Student: The target is a bacterial nucleotidyltransferase domain-containing protein: MLQEKSLNGVKIYSIDKEKLEKKLEEISKKIKKEKLEVEKIIVFGSFAKGNYTPFSDVDIAIIVRKSDKKFLERQDEFIEYFDDVEIDVNLIIYTKEEFEKLIKEENSFVKEILKGKEV

The starting nanobody is: QVQLQESGGGSVQAGGSLKLSCAASGRTFGLLGMGWFRQAPGQDREFVATIFHFGGTEYADSVKGRFTISRDNAKNTGYLQMNSLKPEDTAVYYCAALLLGGRSGSYSSHYWGQGTQVTVSS

Computed backbone of the complex, before any changes:
């Protein structure tokens, strides 16, 4: 969530991490309530590491038991849950089988997801 | 930025085969997939095939059963085996890299190779 501050008449924008984290937890609860196939929601990347900027995206992985949608179409049903998040959100949706395969293969991208924070 | 190096284009008679390669280098972290698009003169660029990091593939209907996409993850290289080529497959073939990032509704940044000509004669 972006904050506006004034310093000597100059407006400064920053991210309120606590407010953003609370919003993401609320969104996660809503998604899990409405989408029973969702098993995990993980925030990863620069936000999870604490080295983000106001121009950073929030990277989110959603693990579902199954999906009958093409990989690049899966985010369509989830993205509107994040409408109130004021910074850009990147969603990636894996099935459990896909995610477990990538873990077994020691895929470097999924290793970074696993370092993230489950919400 | 990711950089894409294409190879394998050329001329072949109908019924023949070609294998295209696309090597990705530079910033490859977050590479979700590699794919191929093609553009014939006077036509819009059209999707051909994509392979994702988890191994899933998607093909355009016009190439299913004739083209096979594969990937060597250790080399960050994608391959398109094109069999049973037809004159209508004649086009410039572009490699595309799909990276995590960008706006709602998209995995967003497609990075493109320079294109390689495939010509299939009768």
């Amino acid at each position: 969530m972006l904050q506006e501050k004034s310093l000597n008449g100059v407006k400064i924008y920053s991210i309120d991490k606590e407010k953003l984290e609370k919003k993401l937890e609320e969104i996660s609860k809503k998604i899990k309530k409405e989408k029973l196939e969702v098993e995990k929601i993980i925030v990863f990347g620069s936000f999870a590491k604490g080295n983000y900027t106001p121009f950073s995206d929030v990277d989110i992985a959603i693990i579902v038991r199954k999906s009958d949608k093409k990989f690049l179409e899966r985010q369509d049903e989830f993205i509107e849950y994040f409408d109130d998040v004021e910074i850009d959100v990147n969603l990636i949706i894996y099935t459990k089988e896909e995610f477990e395969k990538l873990i077994k293969e020691e895929n470097s991208f999924v290793k970074e997801i696993l370092k993230g924070k489950e919400v | 930025q990711v950089q894409l190096q294409e190879s394998g284009g050329g001329s072949v008679q109908a019924g023949g085969s070609l294998k295209l390669s696309c090597a990705a280098s530079g910033r490859t972290f977050g590479l979700l997939g590699m794919g191929w698009f093609r553009q014939a003169p006077g036509q819009d660029r059209e999707f051909v095939a994509t392979i994702f990091h988890f191994g899933g593939t998607e093909y355009a209907d016009s190439v299913k059963g004739r083209f096979t996409i594969s990937r060597d993850n250790a080399k960050n290289t994608g391959y398109l085996q094109m069999n049973s080529l037809k004159p209508e497959d004649t086009a410039v073939y572009y490699c595309a890299a799909l990276l995590l990032g960008g706006r709602s509704g998209s995995y967003s940044s497609h990075y493109w190779g320079q294109g390689t000509q495939v010509t299939v004669s009768s």

Tutor: Every structure described here, and every gain, loss or lack of effect, is computed rather than measured.

Student: Numbering each chain sequentially, the first round makes F52->Y, H53->L and G55->Y in the binder's CDR2. What happens?

Tutor: The variant is predicted to bind far worse. Originally, binder F52 rests against target F71 and L72, binder H53 meets F71, Y94 and L102 and hydrogen-bonds to Y94, and G55 grazes target K101. The variant cannot be placed reliably, so its contacts are unknown, and no single change can be blamed. The starting nanobody remains the working design.

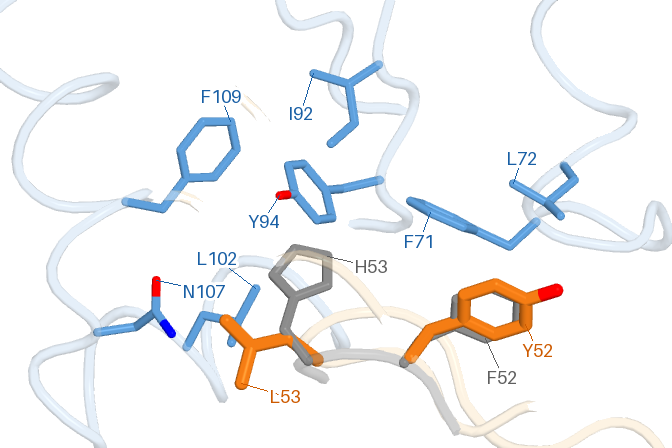
H53->L and F52->Y are overlaid on the earlier pose near target F71, L72, Y94 and L102, with old side chains gray, new ones orange and target residues blue. Each close-up shows one of several predicted models, with close polar atoms joined by dashes; the discussion ignores those that don't recur across predictions.

Student: What about F54->L alone, in the same loop?

Tutor: It is a far poorer predicted binder. Binder F54 lies against target F71, E98 and L102, with a backbone hydrogen bond to K101. With leucine, no dependable pose emerges. Leucine is also hydrophobic, which suggests that the ring's size or flat shape matters.

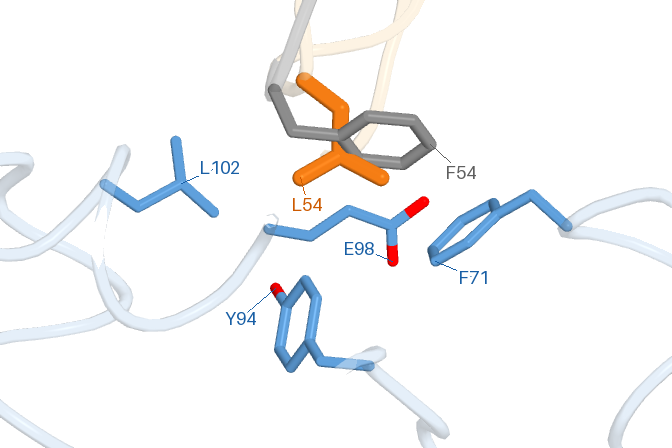
F54->L is shown beside target F71, Y94, E98 and L102.

Student: And F54->E?

Tutor: This too is predicted to bind far worse, and its placement is uncertain. Glutamate removes the ring and would bring negative charge near target E98 and the nonpolar F71 and L102, plausibly a poor match. F54 stays.

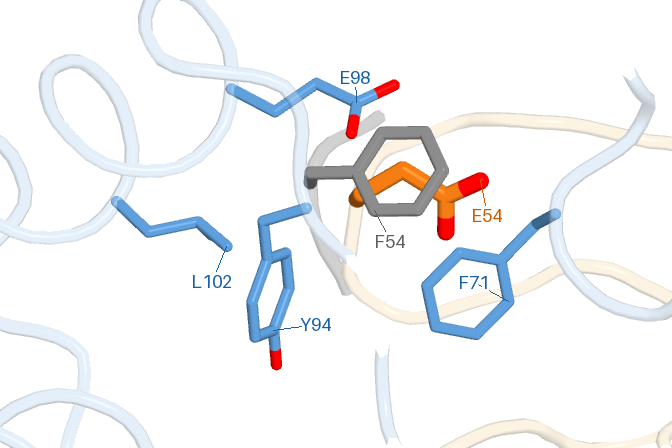
F54->E is shown with target F71, Y94, E98 and L102.

Student: How does E58->Y, further along CDR2, fare?

Tutor: It is predicted to bind worse. Either side chain touches target K70, but tyrosine cannot complement the lysine's positive charge, which may explain the drop. Elsewhere, binder Y107 loses its hydrogen bond to the backbone of target F71. The working design keeps E58.

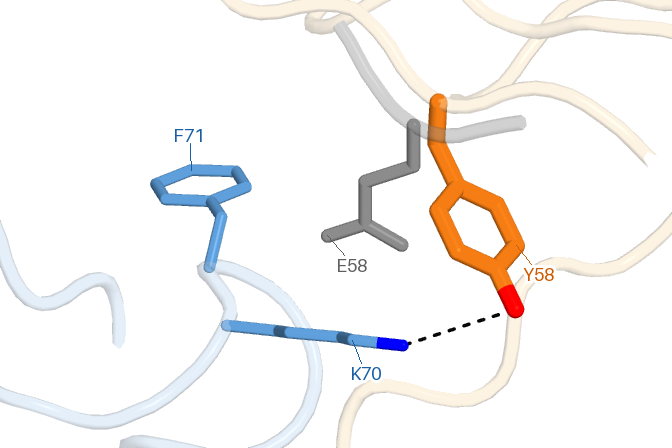
E58->Y appears next to target K70 and F71.

Student: In CDR3, what comes of S104->M, S106->N and Y107->N?

Tutor: Predicted binding is about the same. Binder Y107 has that hydrogen bond and lies against target F71, L72, Q75 and I92, whereas N107 makes no lasting contact. Position 106 loses its light touch on target Q75, and M104 newly brushes L72. Binder L98 and L100 gain contacts with target L72 and D59 respectively, while H53 loses target F71. The tyrosine seems dispensable, perhaps because other contacts compensate, but these changes are not kept.

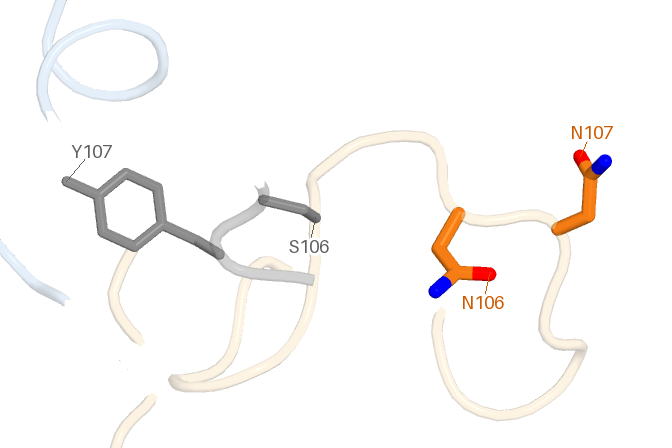
Y107->N and S106->N are shown with the old binder overlaid on the new pose and no target residue near enough to draw.

Student: The next round combines H53->F in CDR2 with G105->L and Y107->R in CDR3. What is the result?

Tutor: A far poorer predicted binder, with no trustworthy pose. Phenylalanine cannot make binder H53's hydrogen bond to target Y94, leucine adds bulk where G105 skims target Q75, and arginine brings charge toward the nonpolar patch under Y107. Any of these might contribute, and all are dropped.

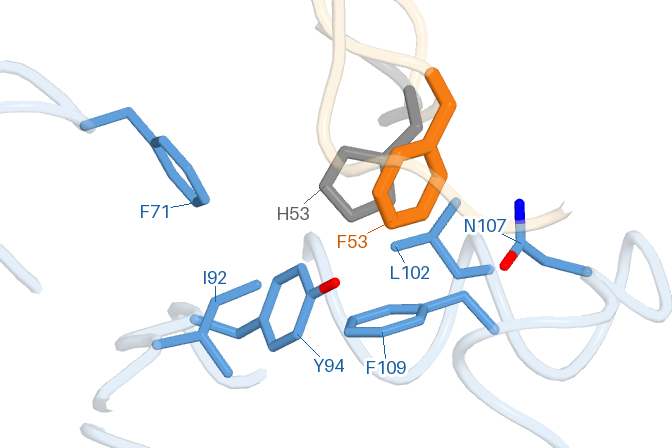
H53->F is shown among target F71, I92, Y94, L102 and F109.

Student: What about F52->Y with S106->G and Y107->P?

Tutor: This combination is predicted to bind better and becomes the working design. Binder Y52 keeps the contacts with target F71 and L72. P107 gives up the hydrogen bond and target Q75 but still sits against F71, L72 and I92. G106 lightly touches target L91 as well as Q75, and binder L98 gains L72. Flexible glycine beside rigid proline may help the loop fit this hydrophobic surface, though the round isolates no change.

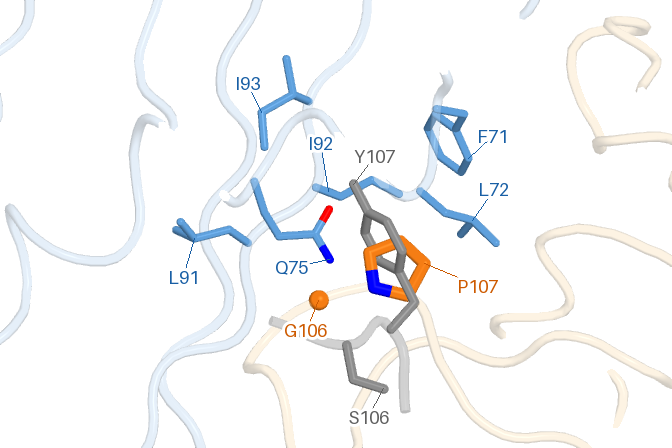
Y107->P and S106->G are shown near target F71, L72, Q75, L91 and I92.

Student: What does L100->F do in CDR3?

Tutor: It gives a better predicted binder and is carried forward. Binder L100 contacts target F44, N90 and F109; phenylalanine keeps these and also reaches the strand residues D59 and I92. The larger ring probably fills this partly aromatic site more completely.

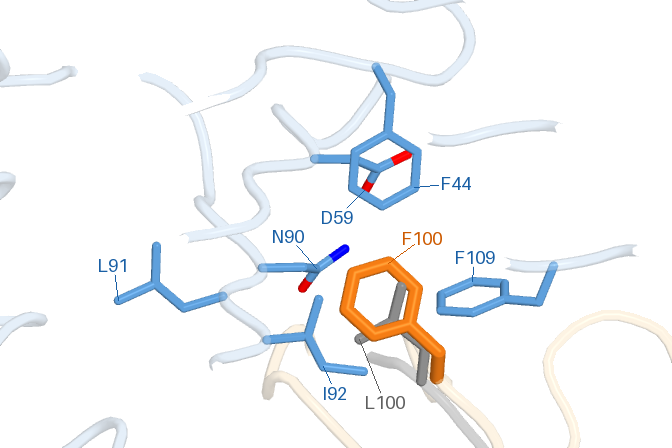
L100->F is shown among target F44, D59, N90, I92 and F109.

Student: And F29->Y in CDR1, together with Y52->M and F100->Y?

Tutor: That variant is predicted to bind worse. Binder Y100 keeps the ring's contacts and adds a hydrogen bond to target D59. However, Y29 retains target F109 and E112 without F29's contact with S108, M52 holds F71 but loses L72, and binder L32 loses target F71. An extra hydrogen bond does not guarantee a net gain, and the working design stands.

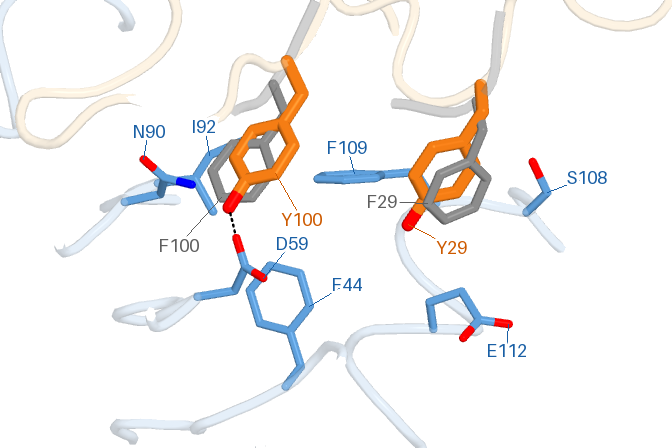
F100->Y and F29->Y are shown with target F44, D59, S108, F109 and E112.

Student: What happens with F29->Y, G30->E and L32->R, all in CDR1?

Tutor: The result is a far poorer predicted binder and is set aside. Binder L32 nestles against target F71, I92 and F109, while arginine retains only I92. Y29 keeps only target E112, and E30 loses glycine's faint contact with F109. Charge beside this hydrophobic patch is a plausible cause, although the changes are not tested apart.

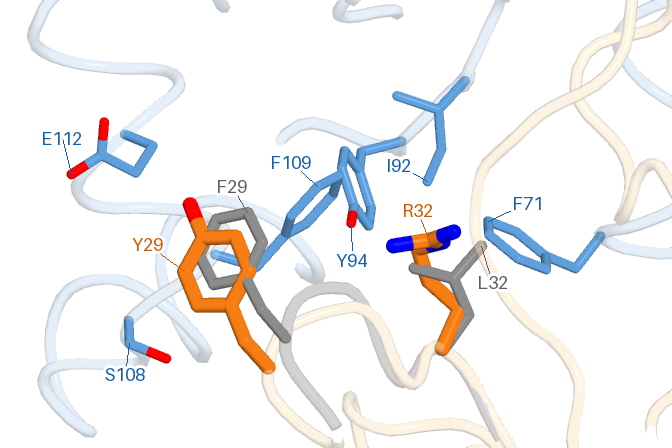
L32->R and F29->Y are shown near target F71, I92, F109 and E112.

Student: How about S109->Y in the binder's CDR3?

Tutor: It is predicted to bind better and joins the working design. The serine has no persistent contact, whereas tyrosine reaches target L72. Binder F100 also gains target L91, and G105 forms a backbone-to-backbone hydrogen bond with that strand residue. Binder F29 loses target F109 and L32 loses F71, so the benefit may come from covering L72 and settling CDR3 against the strand.

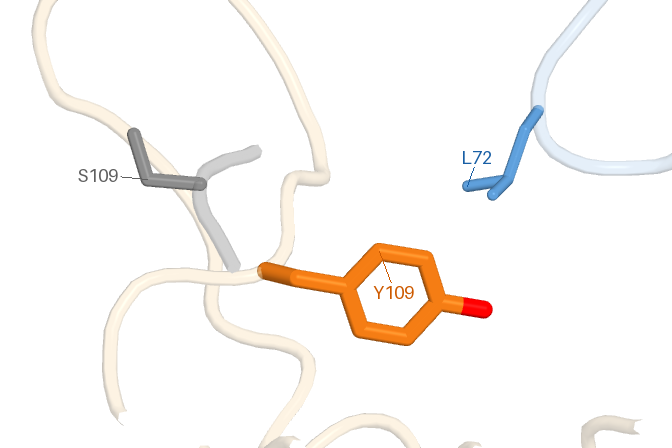
S109->Y is shown beside target L72.

Student: What if F100->L, G106->S and P107->Y restore those starting residues?

Tutor: The design is then predicted to bind worse. Binder L100 holds only target N90 and F109, losing F44, D59, L91 and I92. Y107 touches target L72 and Q75 but lacks proline's contacts with F71 and I92. Binder G105's hydrogen bond and Y109's contact with L72 disappear, although F29 regains target F109. The CDR3 residues appear to support one another, and F100, G106 and P107 remain.

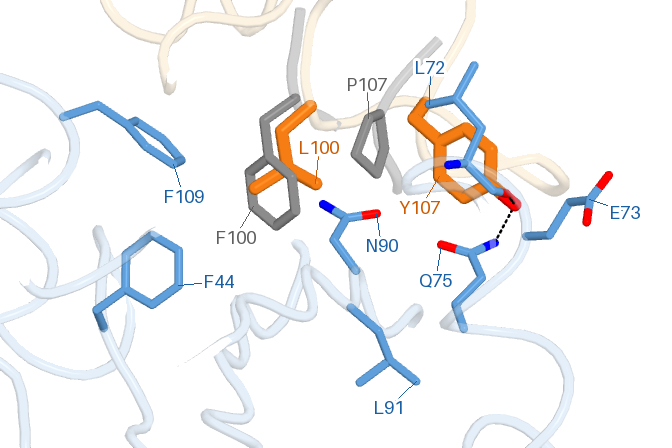
F100->L and P107->Y are shown with target F44, L72, Q75, N90 and F109.

Student: What follows from F54->L, E58->L and G105->N?

Tutor: They make a far poorer predicted binder and are not kept. Binder L58 loses target K70, and Y109 loses L72. Yet L54 preserves phenylalanine's contacts, N105 keeps the bond to target L91 while adding I79, and F29 regains F109. The contacts hardly explain so large a drop, though F54->L alone also fares badly in the earlier round.

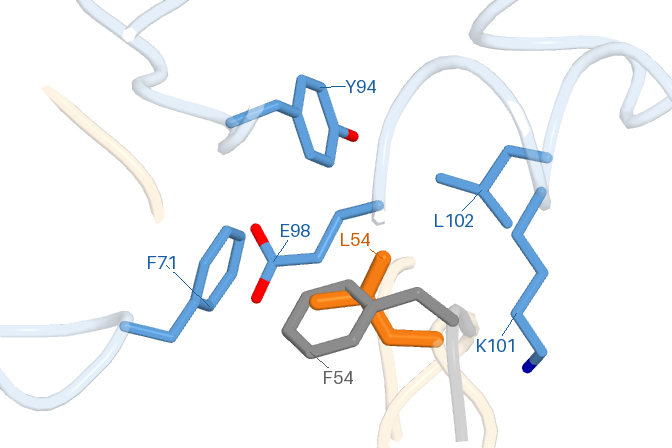
F54->L is shown among target F71, Y94, E98, K101 and L102.

Student: And L32->G, Y52->G and G101->I, one in each CDR?

Tutor: This variant is predicted to bind far worse, with no reliable placement. The glycines remove side chains covering target I92 and F109 (binder L32) and target F71 and L72 (binder Y52). Isoleucine adds bulk where G101 just reaches target N90. Lost packing or altered loop shape could be responsible. The working design is unchanged.

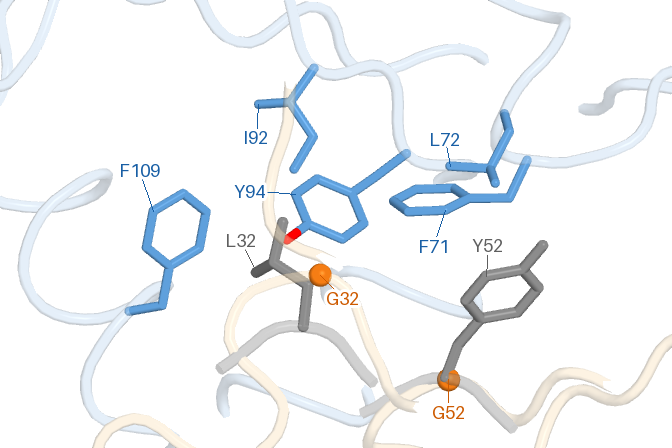
L32->G and Y52->G are overlaid on the earlier pose near target F71, L72, I92 and F109.

Student: What does L32->W do by itself?

Tutor: It yields a far poorer predicted binder. Leucine contacts target I92 and F109, but tryptophan finds no stable contact. It is probably too bulky for this spot despite being hydrophobic, so L32 stays.

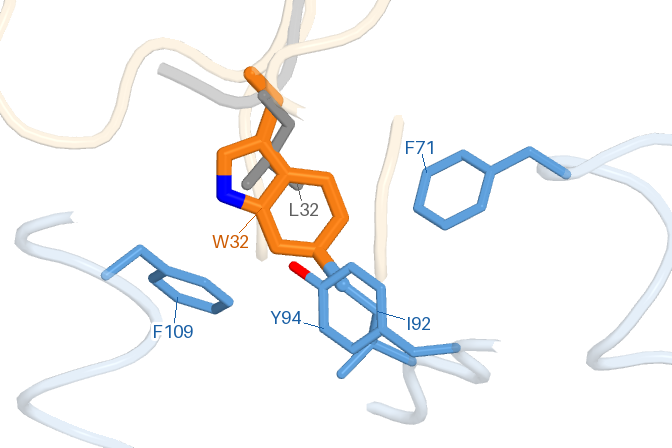
L32->W is shown with target F71, I92, Y94 and F109.

Student: How does E58->Y fare in the current working design?

Tutor: It is again predicted to bind worse. Tyrosine still touches target K70, and binder F29 regains target F109, so lost contacts do not account for it. The repeated result suggests that negative charge near K70 is useful, and E58 is retained.

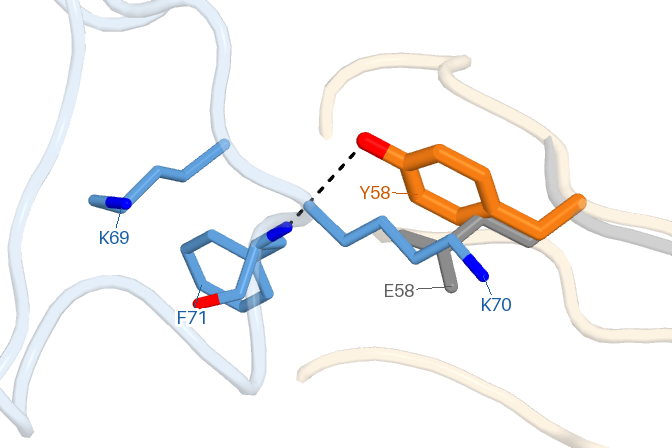
E58->Y is shown near target K69, K70 and F71.

Student: Which design comes out best overall?

Tutor: The one carrying F52->Y, L100->F, S106->G, Y107->P and S109->Y. It is predicted to bind far better than the start, with a confidently modelled interface: QVQLQESGGGSVQAGGSLKLSCAASGRTFGLLGMGWFRQAPGQDREFVATIYHFGGTEYADSVKGRFTISRDNAKNTGYLQMNSLKPEDTAVYYCAALLFGGRSGGPSYHYWGQGTQVTVSS

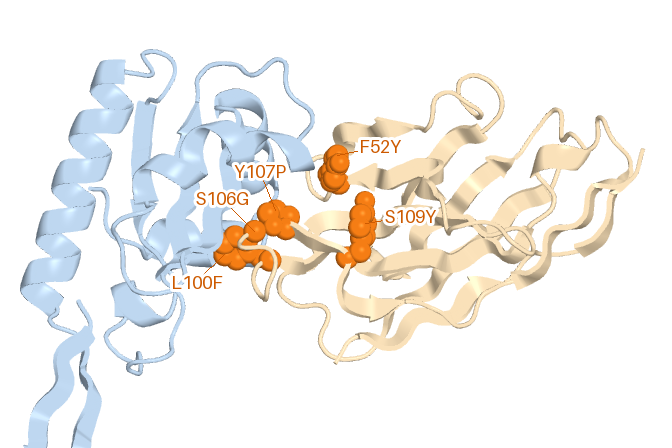
The final complex shows the target in pale blue and the binder in pale orange, with side chains that differ from the start as orange spheres.

Student: So what does this target want from a binder?

Tutor: The predictions favor well-fitted hydrophobic cover over target F71, L72, I92 and F109. In the binder's CDR3, that means phenylalanine at 100 beside target F44 and the strands, and tyrosine at 109 against L72, each supported by a single change. Binder G106 and P107 are favored as part of a group, in a loop whose G105 backbone bonds to target L91.

In CDR2, they favor an aromatic ring at 52 over target F71 and L72, phenylalanine at 54 against F71 and L102, and glutamate at 58 near K70. Binder H53, bonded to target Y94, looks worth keeping, though it is never changed alone. In CDR1, leucine suits position 32, while F29 rests on target S108 and E112.

The predictions argue against leucine or glutamate at 54, tyrosine at 58 and tryptophan at 32. Less certainly, because the evidence comes from combined changes, they also disfavor adding charge at 30 and 32 or stripping the side chains from 32 and 52.